A minibinder against a flavobacterial NadR/Ttd14 AAA domain

The binder covered a mixed surface on the NadR/Ttd14 AAA domain-containing protein of a Flavobacteriales bacterium. Aromatic and aliphatic side chains from several helices and loops lay there beside a stretch rich in charge. The binder itself had 73 residues, with three helices and a highly charged N-terminal tail.

Target sequence: MQRVVITGGPSSGKTSIIDTLEKDGYAVFQEVARKVIQKQLKLGTNKVPWDDVSAFSKLVLKDQITQWNSIENTVAFYDRGIPDIIGYLNHGNKQLFSALKEASSRLRYDFVFILPPWRTIYTTDQERREDFKSAELIFEEIKMAYKKLNYSPITVPIGSVQERTRFIIDWLNG

Starting binder: KKKKKKGSDDDDDDENDPPETREMRKMLSLHMMFFPYTNPAQEEILKRARGIISSGSNDKEKLKKLFREFVFQ

Structure prediction before any mutation:
């Protein structure tokens, strides 16, 4: 059984690739953070990335461990992996908690594909330039989190959704 | 070279930001990572959030309220 991570920061087009893989019949575990956020807001807690990112990260870890244990196919794609949480905490200047260090070391993935942020059409809009700078920072934090755990993240070349999806599939078949 | 370096205005904006402004940018970037698609109402909320950050405000609680409002759109 192969566990394949697809990750990246904002503005990377990751969701389109995940949707295409799922439409093409591949087993996919969708990212868990959005559902965690929605649940915590309904419950009225502060366990969300913009408030208590450490508490949020513990909830995400629990759900990602469940996903890691739930593979039933010879190949499954994971919309983000457990090491992504290290990226969130490093970005927020928070300490890594023991359960995260243990899980990220023990629960391994076979391949990691990372999507760089797209440099949009040049604009004079300062807010768009700040958004891109932020996307690059998060992308590098996630990439470093995987590298420190001895993964070799494969950078997906810029291209259409179809071109990038084919790149991933061809890599796995070759 | 140059009395004013190319790109120094962009770099100076980031380097001269107060610590609270940098923290609020990090809050926004974490929020945006999990919500890659936005509708027009969500875009208006993001515009207001960016306005708080760019104004030099330290009102993190107002920013958190906007992020909560965003999710319920």
């Amino acid at each position: 059984m192969q566990r394949v991570v697809i990750t990246g920061g904002p503005s990377s087009g990751k969701t389109s690739i995940i949707d295409t893989l799922e439409k093409d019949g591949y087993a996919v575990f969708q990212e868990v953070a959005r559902k965690v956020i929605q649940k915590q807001l309904k419950l009225g807690t502060n366990k969300v990335p913009w408030d208590d990112v450490s508490a949020f990260s513990k909830l995400v870890l629990k759900d990602q461990i469940t996903q890691w244990n739930s593979i039933e196919n010879t190949v499954a794609f994971y919309d983000r992996g457990i090491p992504d949480i290290i990226g969130y905490l490093n970005h927020g200047n928070k300490q890594l908690f023991s359960a995260l260090k243990e899980a990220s070391s023990r629960l391994r993935y076979d391949f990691v594909f990372i999507l760089p942020p797209w440099r949009t059409i040049y604009t004079t809009d300062q807010e768009r330039r700040e958004d891109f700078k932020s996307a690059e920072l998060i992308f590098e934090e996630i990439k470093m989190a995987y590298k420190k755990l001895n993964y070799s993240p494969i950078t997906v070349p810029i291209g259409s959704v179809q071109e990038r999806t084919r790149f991933i599939i061809d890599w796995l078949n070759g | 070279k140059k009395k004013k370096k190319k790109g120094s205005d962009d770099d100076d904006d980031d380097e001269n930001d107060p610590p609270e402004t940098r923290e609020m940018r990090k809050m926004l970037s974490l929020h945006m990572m999990f919500f890659p698609y936005t509708n027009p109402a969500q875009e208006e909320i993001l515009k207001r959030a960016r306005g708080i950050i760019s104004s030099g405000s330290n009102d993190k609680e107002k920013l958190k309220k906007l992020f909560r409002e965003f999710v319920f759109q």

All structures and binding effects described here were inferred by computation, not observed in experiments.

At the start, the binder's first helix ran past target W50, Y88 and H91, its second faced target E127, R128 and D131, and its third lay against target L41 and W50. Each variant was compared with the parent sequence, meaning the best design up to that point. Substitutions always refer to the binder.

(1) M33N/F34Y altered neighbors in the first helix. Binder M33 had packed against target G9, P10, R80, Y88 and I138, while binder F34 sat among target A33, I37, P49, F56 and Y88. Relative to the parent sequence, predicted binding deteriorated sharply, and the variant was dropped. The tyrosine kept the phenylalanine's contacts. The asparagine formed hydrogen bonds to target R80 and Y88 but no longer reached G9 or I138. Polar groups are costly to bury, and either the new amide or the new hydroxyl may have been unsuited to these largely nonpolar surroundings.

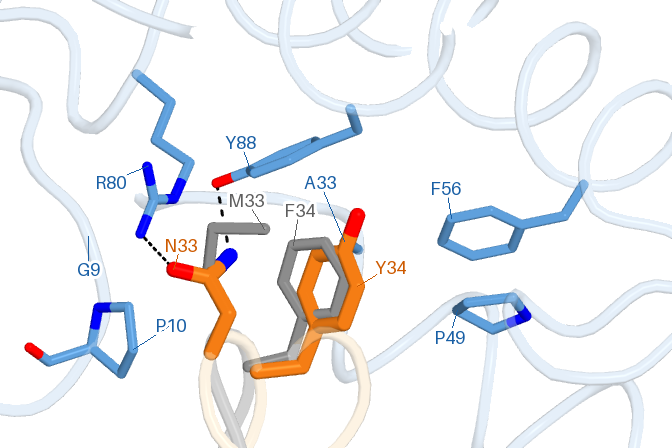
M33N/F34Y near target P10, F56, R80 and Y88, with old side chains in gray, new ones in orange and target residues in blue. Throughout, dashed lines are the polar contacts of just the one model drawn; only those that persist from model to model count as bonds in the text.

(2) S29W/V71Y enlarged binder S29, a first-helix residue hydrogen-bonded to target H91, and binder V71, a third-helix residue resting on target L41. With these substitutions, recognition of the target was expected to be far poorer, so the parent sequence stayed. The tryptophan gave up H91 to lie against target P10, D131, S134, A135 and I138, and the tyrosine spread onto target I37 and W50. Meanwhile binder M33 lost its packing with target P10 and R80, and binder F35 left target I37. The added bulk may have disturbed the existing fit.

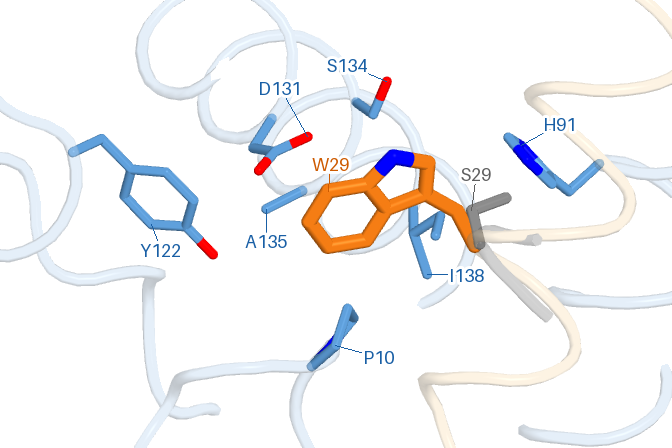
S29W with target P10, H91, D131, S134 and I138.

(3) L30V shortened a first-helix leucine that had packed against target Y88 and H91. The predicted direction for binding was upward, and this variant became the parent sequence. The valine touched only Y88. Elsewhere, binder M33 gained a backbone hydrogen bond to target R80, and binder V71 reached target I37. The helices may have settled a little differently, but the contacts did not clearly explain the gain.

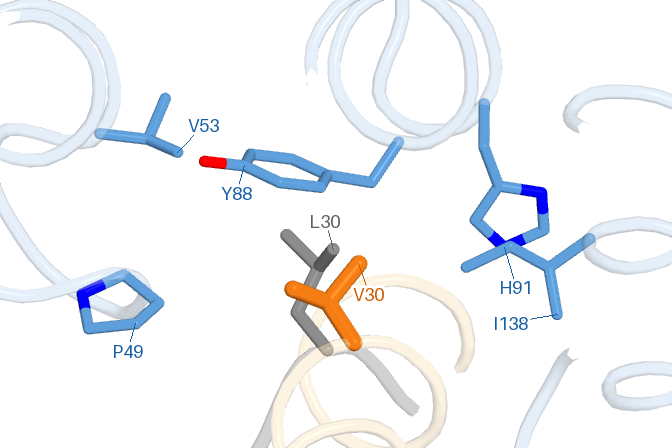
L30V with target P49, V53, Y88, H91 and I138.

(4) D9Q/M33K changed binder D9, a tail residue with no steady partner, and binder M33, which lay against target G9, P10, R80, Y88 and I138. Our model estimated that the pair greatly diminished binding, and it was rejected. The binder shifted, and its K26 and S29 lost their hydrogen bonds to target H91. The glutamine found no partner, while the lysine retained packing only on target I138, along with a backbone hydrogen bond to Y88. A positive charge in a largely nonpolar site beside target R80 was the likelier cause, although it was not tested alone.

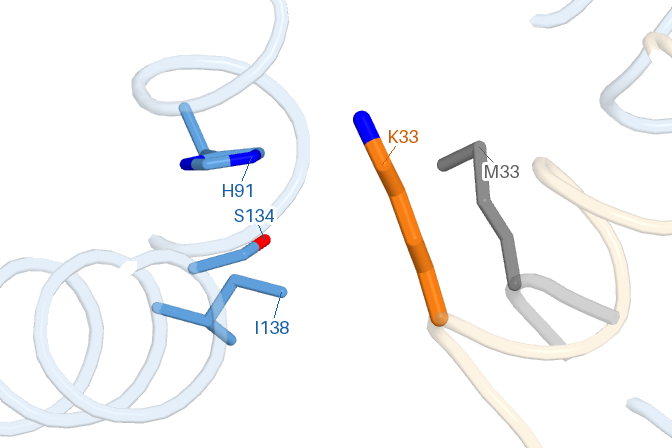
M33K with target H91, S134 and I138, the old binder laid onto the new pose.

(5) R25T/K26L removed two positive charges from the first helix. Binder R25 had formed a salt bridge with target E130, and binder K26 had lain against target H91 and hydrogen-bonded to its backbone. Compared with the parent sequence, computed binding deteriorated, and neither substitution was kept. The threonine only grazed target S134, and the leucine still touched H91 but had no side-chain donor to offer. Losing either polar interaction could have accounted for the decline.

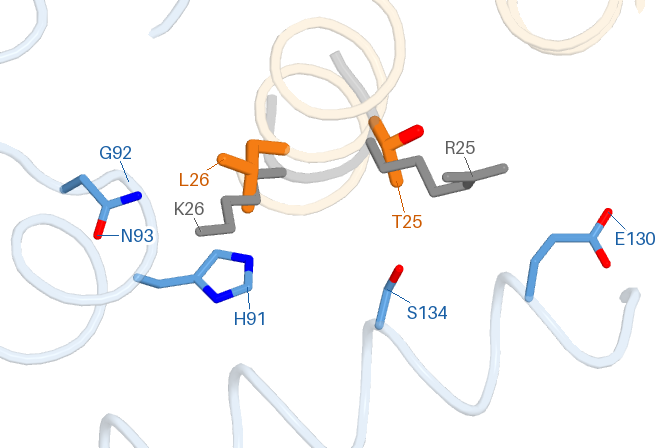
R25T/K26L with target H91, G92, N93, E130 and S134.

(6) E23I/F34I placed two isoleucines in the first helix. Binder E23 had just brushed target K94, whereas binder F34 was surrounded by target A33, I37, P49, F56 and Y88. Were both changes made, the model predicted, recognition would suffer severely, and the variant was set aside. No reliable pose emerged, so its contacts could not be read. A short side chain branched near the backbone may have filled the phenylalanine's pocket poorly, though a contribution from E23I could not be excluded.

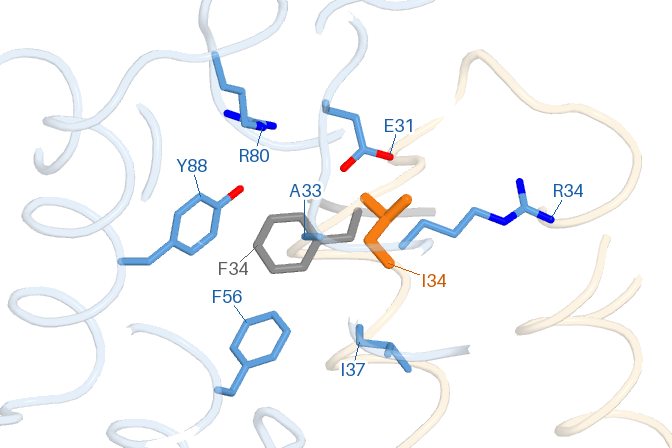
F34I with target A33, R34, I37, F56 and Y88.

(7) F35Q/R50K involved the loop after the first helix, where binder F35 packed against target R34 and I37, and the second helix, where binder R50 touched target E127 and R128 and formed a salt bridge with D131. Modelled binding moved downward, leaving the parent sequence in place. The lysine preserved the salt bridge. The glutamine made no lasting contact, and binder F34 lost its backbone hydrogen bond to target R34. The ring at position 35 had plausibly covered nonpolar surface and steadied its neighbor.

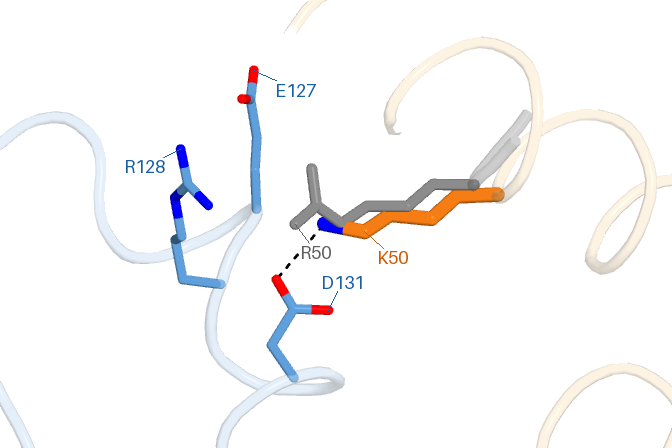
R50K with target E127, R128 and D131.

(8) D13S/R68M replaced binder D13, which had no steady contact in the tail, and binder R68, which lay on target L41 from the third helix. Our model estimated that binding scarcely changed, and the variant was not adopted. The serine remained free, and the methionine packed on L41 as the arginine had. That contact apparently needed only a stretch of nonpolar chain, which both residues supplied.

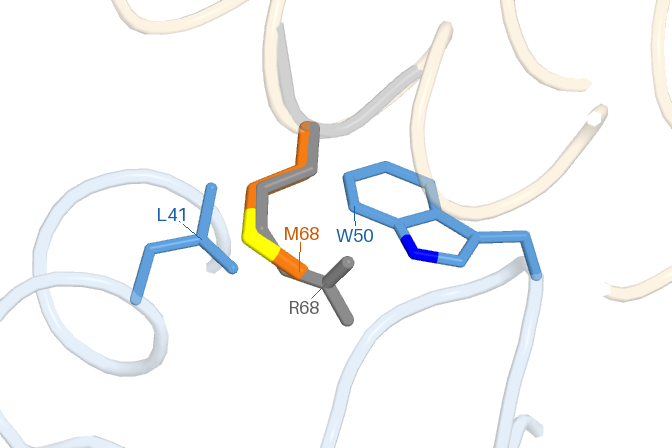
R68M with target L41 and W50.

(9) D9S/R50K combined a change at the unengaged tail aspartate with lysine in place of binder R50, the partner of target D131 and neighbor of E127 and R128. Predicted binding remained at about the level of the parent sequence, which was retained. The serine made no steady contact, and the lysine formed salt bridges with both E127 and D131, although binder S29 lost its hydrogen bond to target H91. Either basic residue seemed to suit these carboxylates, pointing to F35Q as the probable liability in variant 7.

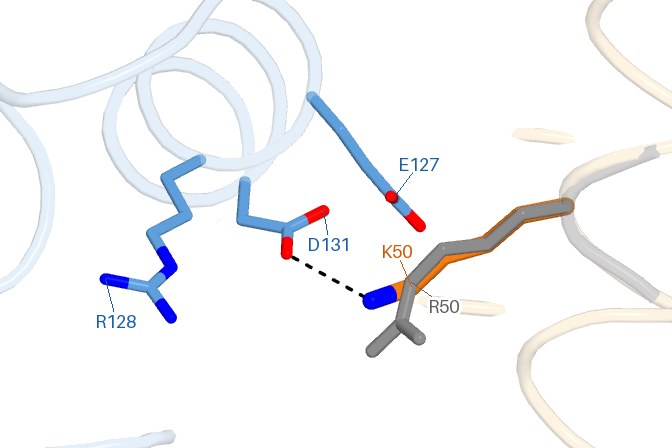
R50K beside target E127, R128 and D131.

(10) V30Y/H31L changed adjacent first-helix residues. Binder V30 had touched target Y88, and binder H31 had only skimmed target W50. With this pair, recognition was expected to improve, and the variant became the new parent sequence. In a shifted pose, the tyrosine packed against target P49, W50, V53 and H91 and hydrogen-bonded to the backbone of Y88 and G92. The leucine packed on W50, and binder R68 gained a hydrogen bond to the backbone of target L41. Fuller coverage around the target tryptophan was a plausible reason, but credit could not be divided between the substitutions.

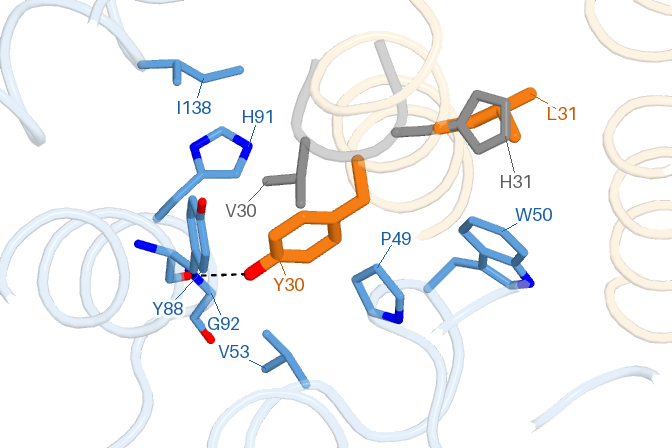
V30Y/H31L with target P49, W50, V53, Y88, H91 and G92.

(11) D9F/M27F introduced aromatic rings at binder D9, still without a partner, and at binder M27, which rested on target W50 from the first helix. Computed binding moved neither up nor down appreciably, and the parent sequence stood. The tail phenylalanine found no steady contact. The other took over the packing on W50, while binder Y30 lost touch with that residue and reached target I138. One nonpolar cover for the tryptophan seemed about as good as another.

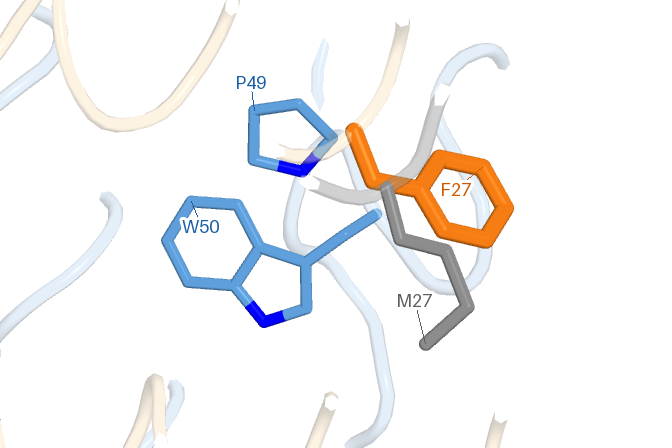
M27F with target P49 and W50.

(12) F34M exchanged the ring that sat among target A33, I37, P49, F56 and Y88 for a flexible thioether chain. Our model estimated that binding was essentially unaltered, and the phenylalanine was kept. The methionine held all of that packing except A33, though the backbone hydrogen bond to target R34 disappeared. The pocket therefore did not seem to require an aromatic ring. Methionine is nonpolar and unbranched, and could probably adapt to it in a way the isoleucine of variant 6 might not.

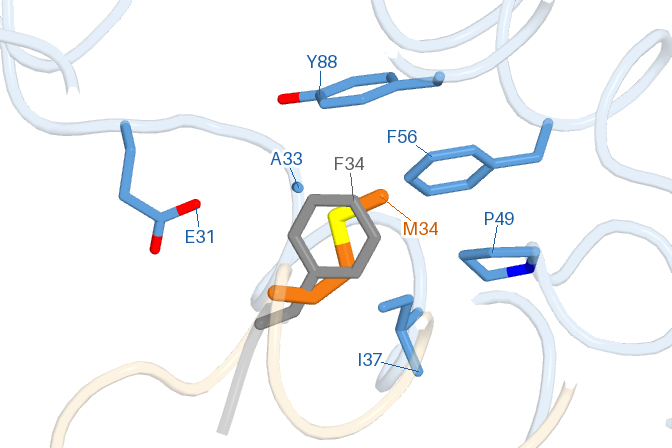
F34M with target A33, I37, P49, F56 and Y88.

(13) D9S/D10A removed two negative charges from the binder's tail, where D9 had no steady partner and D10 made only a glancing contact with target K133. Against the parent sequence, predicted binding was much the same, and the pair was not carried forward. Neither new residue engaged the target, suggesting that this part of the tail contributed little.

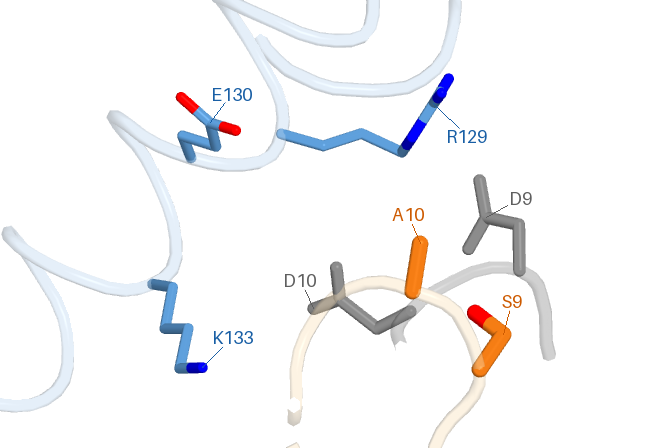
D9S/D10A with target R129, E130 and K133.

(14) Y30H put a smaller ring in place of the binder tyrosine that packed on target P49, W50, V53 and H91 and bonded to the backbone of Y88 and G92. Should it be made, the model indicated, recognition would continue about as before, so the parent sequence remained. The histidine kept P49, W50 and H91 but lost V53 and the hydrogen bonds. Those bonds evidently gave little net benefit, perhaps because they only replaced bonds to water.

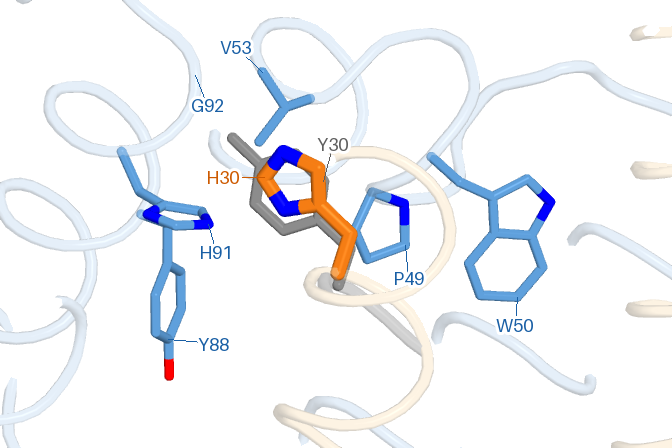
Y30H with target P49, W50, V53, Y88, H91 and G92.

(15) D9E/Y30Q lengthened the free tail aspartate and replaced the same binder tyrosine, lodged among target P49, W50, V53 and H91, with an amide. Modelled binding showed no clear trend, and the variant was not taken up. The glutamate made no steady contact. The glutamine packed on P49 and W50 and hydrogen-bonded to the backbone of P49. Contact with these two target residues, shared by tyrosine, histidine and glutamine, may have mattered more than aromatic character.

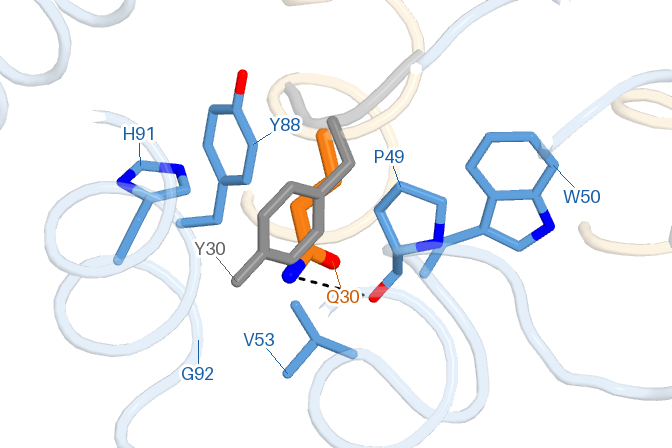
Y30Q with target P49, W50, V53, Y88, H91 and G92.

The best design overall was variant 10, which differed from the start by L30Y/H31L, reached by way of L30V. It was predicted to bind far better than the starting binder, with a confidently modelled interface.

Final binder: KKKKKKGSDDDDDDENDPPETREMRKMLSYLMMFFPYTNPAQEEILKRARGIISSGSNDKEKLKKLFREFVFQ

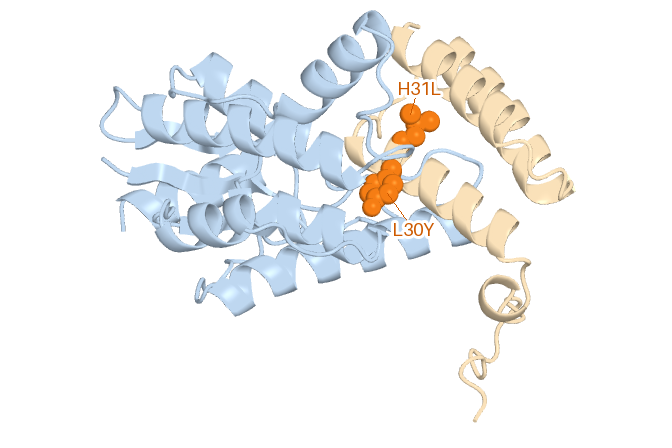
The final complex, with the target in pale blue, the binder in pale orange and the side chains that differ from the start as orange spheres.

The predictions favored an interface centered on the binder's first helix and the loop after it. They favored methionine at binder position 33, against target Y88 and I138, phenylalanine or methionine at 34, in the pocket lined by target I37, P49, F56 and Y88, and phenylalanine at 35, over target R34 and I37. Around target W50, they favored methionine or phenylalanine at binder position 27 and leucine at 31, paired with a residue at 30 that reached target P49 and W50, whether tyrosine, histidine or glutamine. At the edges, the preferred design kept binder R25 opposite target E130, K26 beside it and a basic residue at 50 opposite target D131, while the third helix covered target L41.

The changes to avoid, all judged from paired substitutions, were polar or charged residues at binder position 33, glutamine at 35, tyrosine or isoleucine at 34, large aromatics at 29 and 71 together, and the joint loss of R25 and K26. Substitutions at tail positions 9, 10 and 13 offered no predicted gain.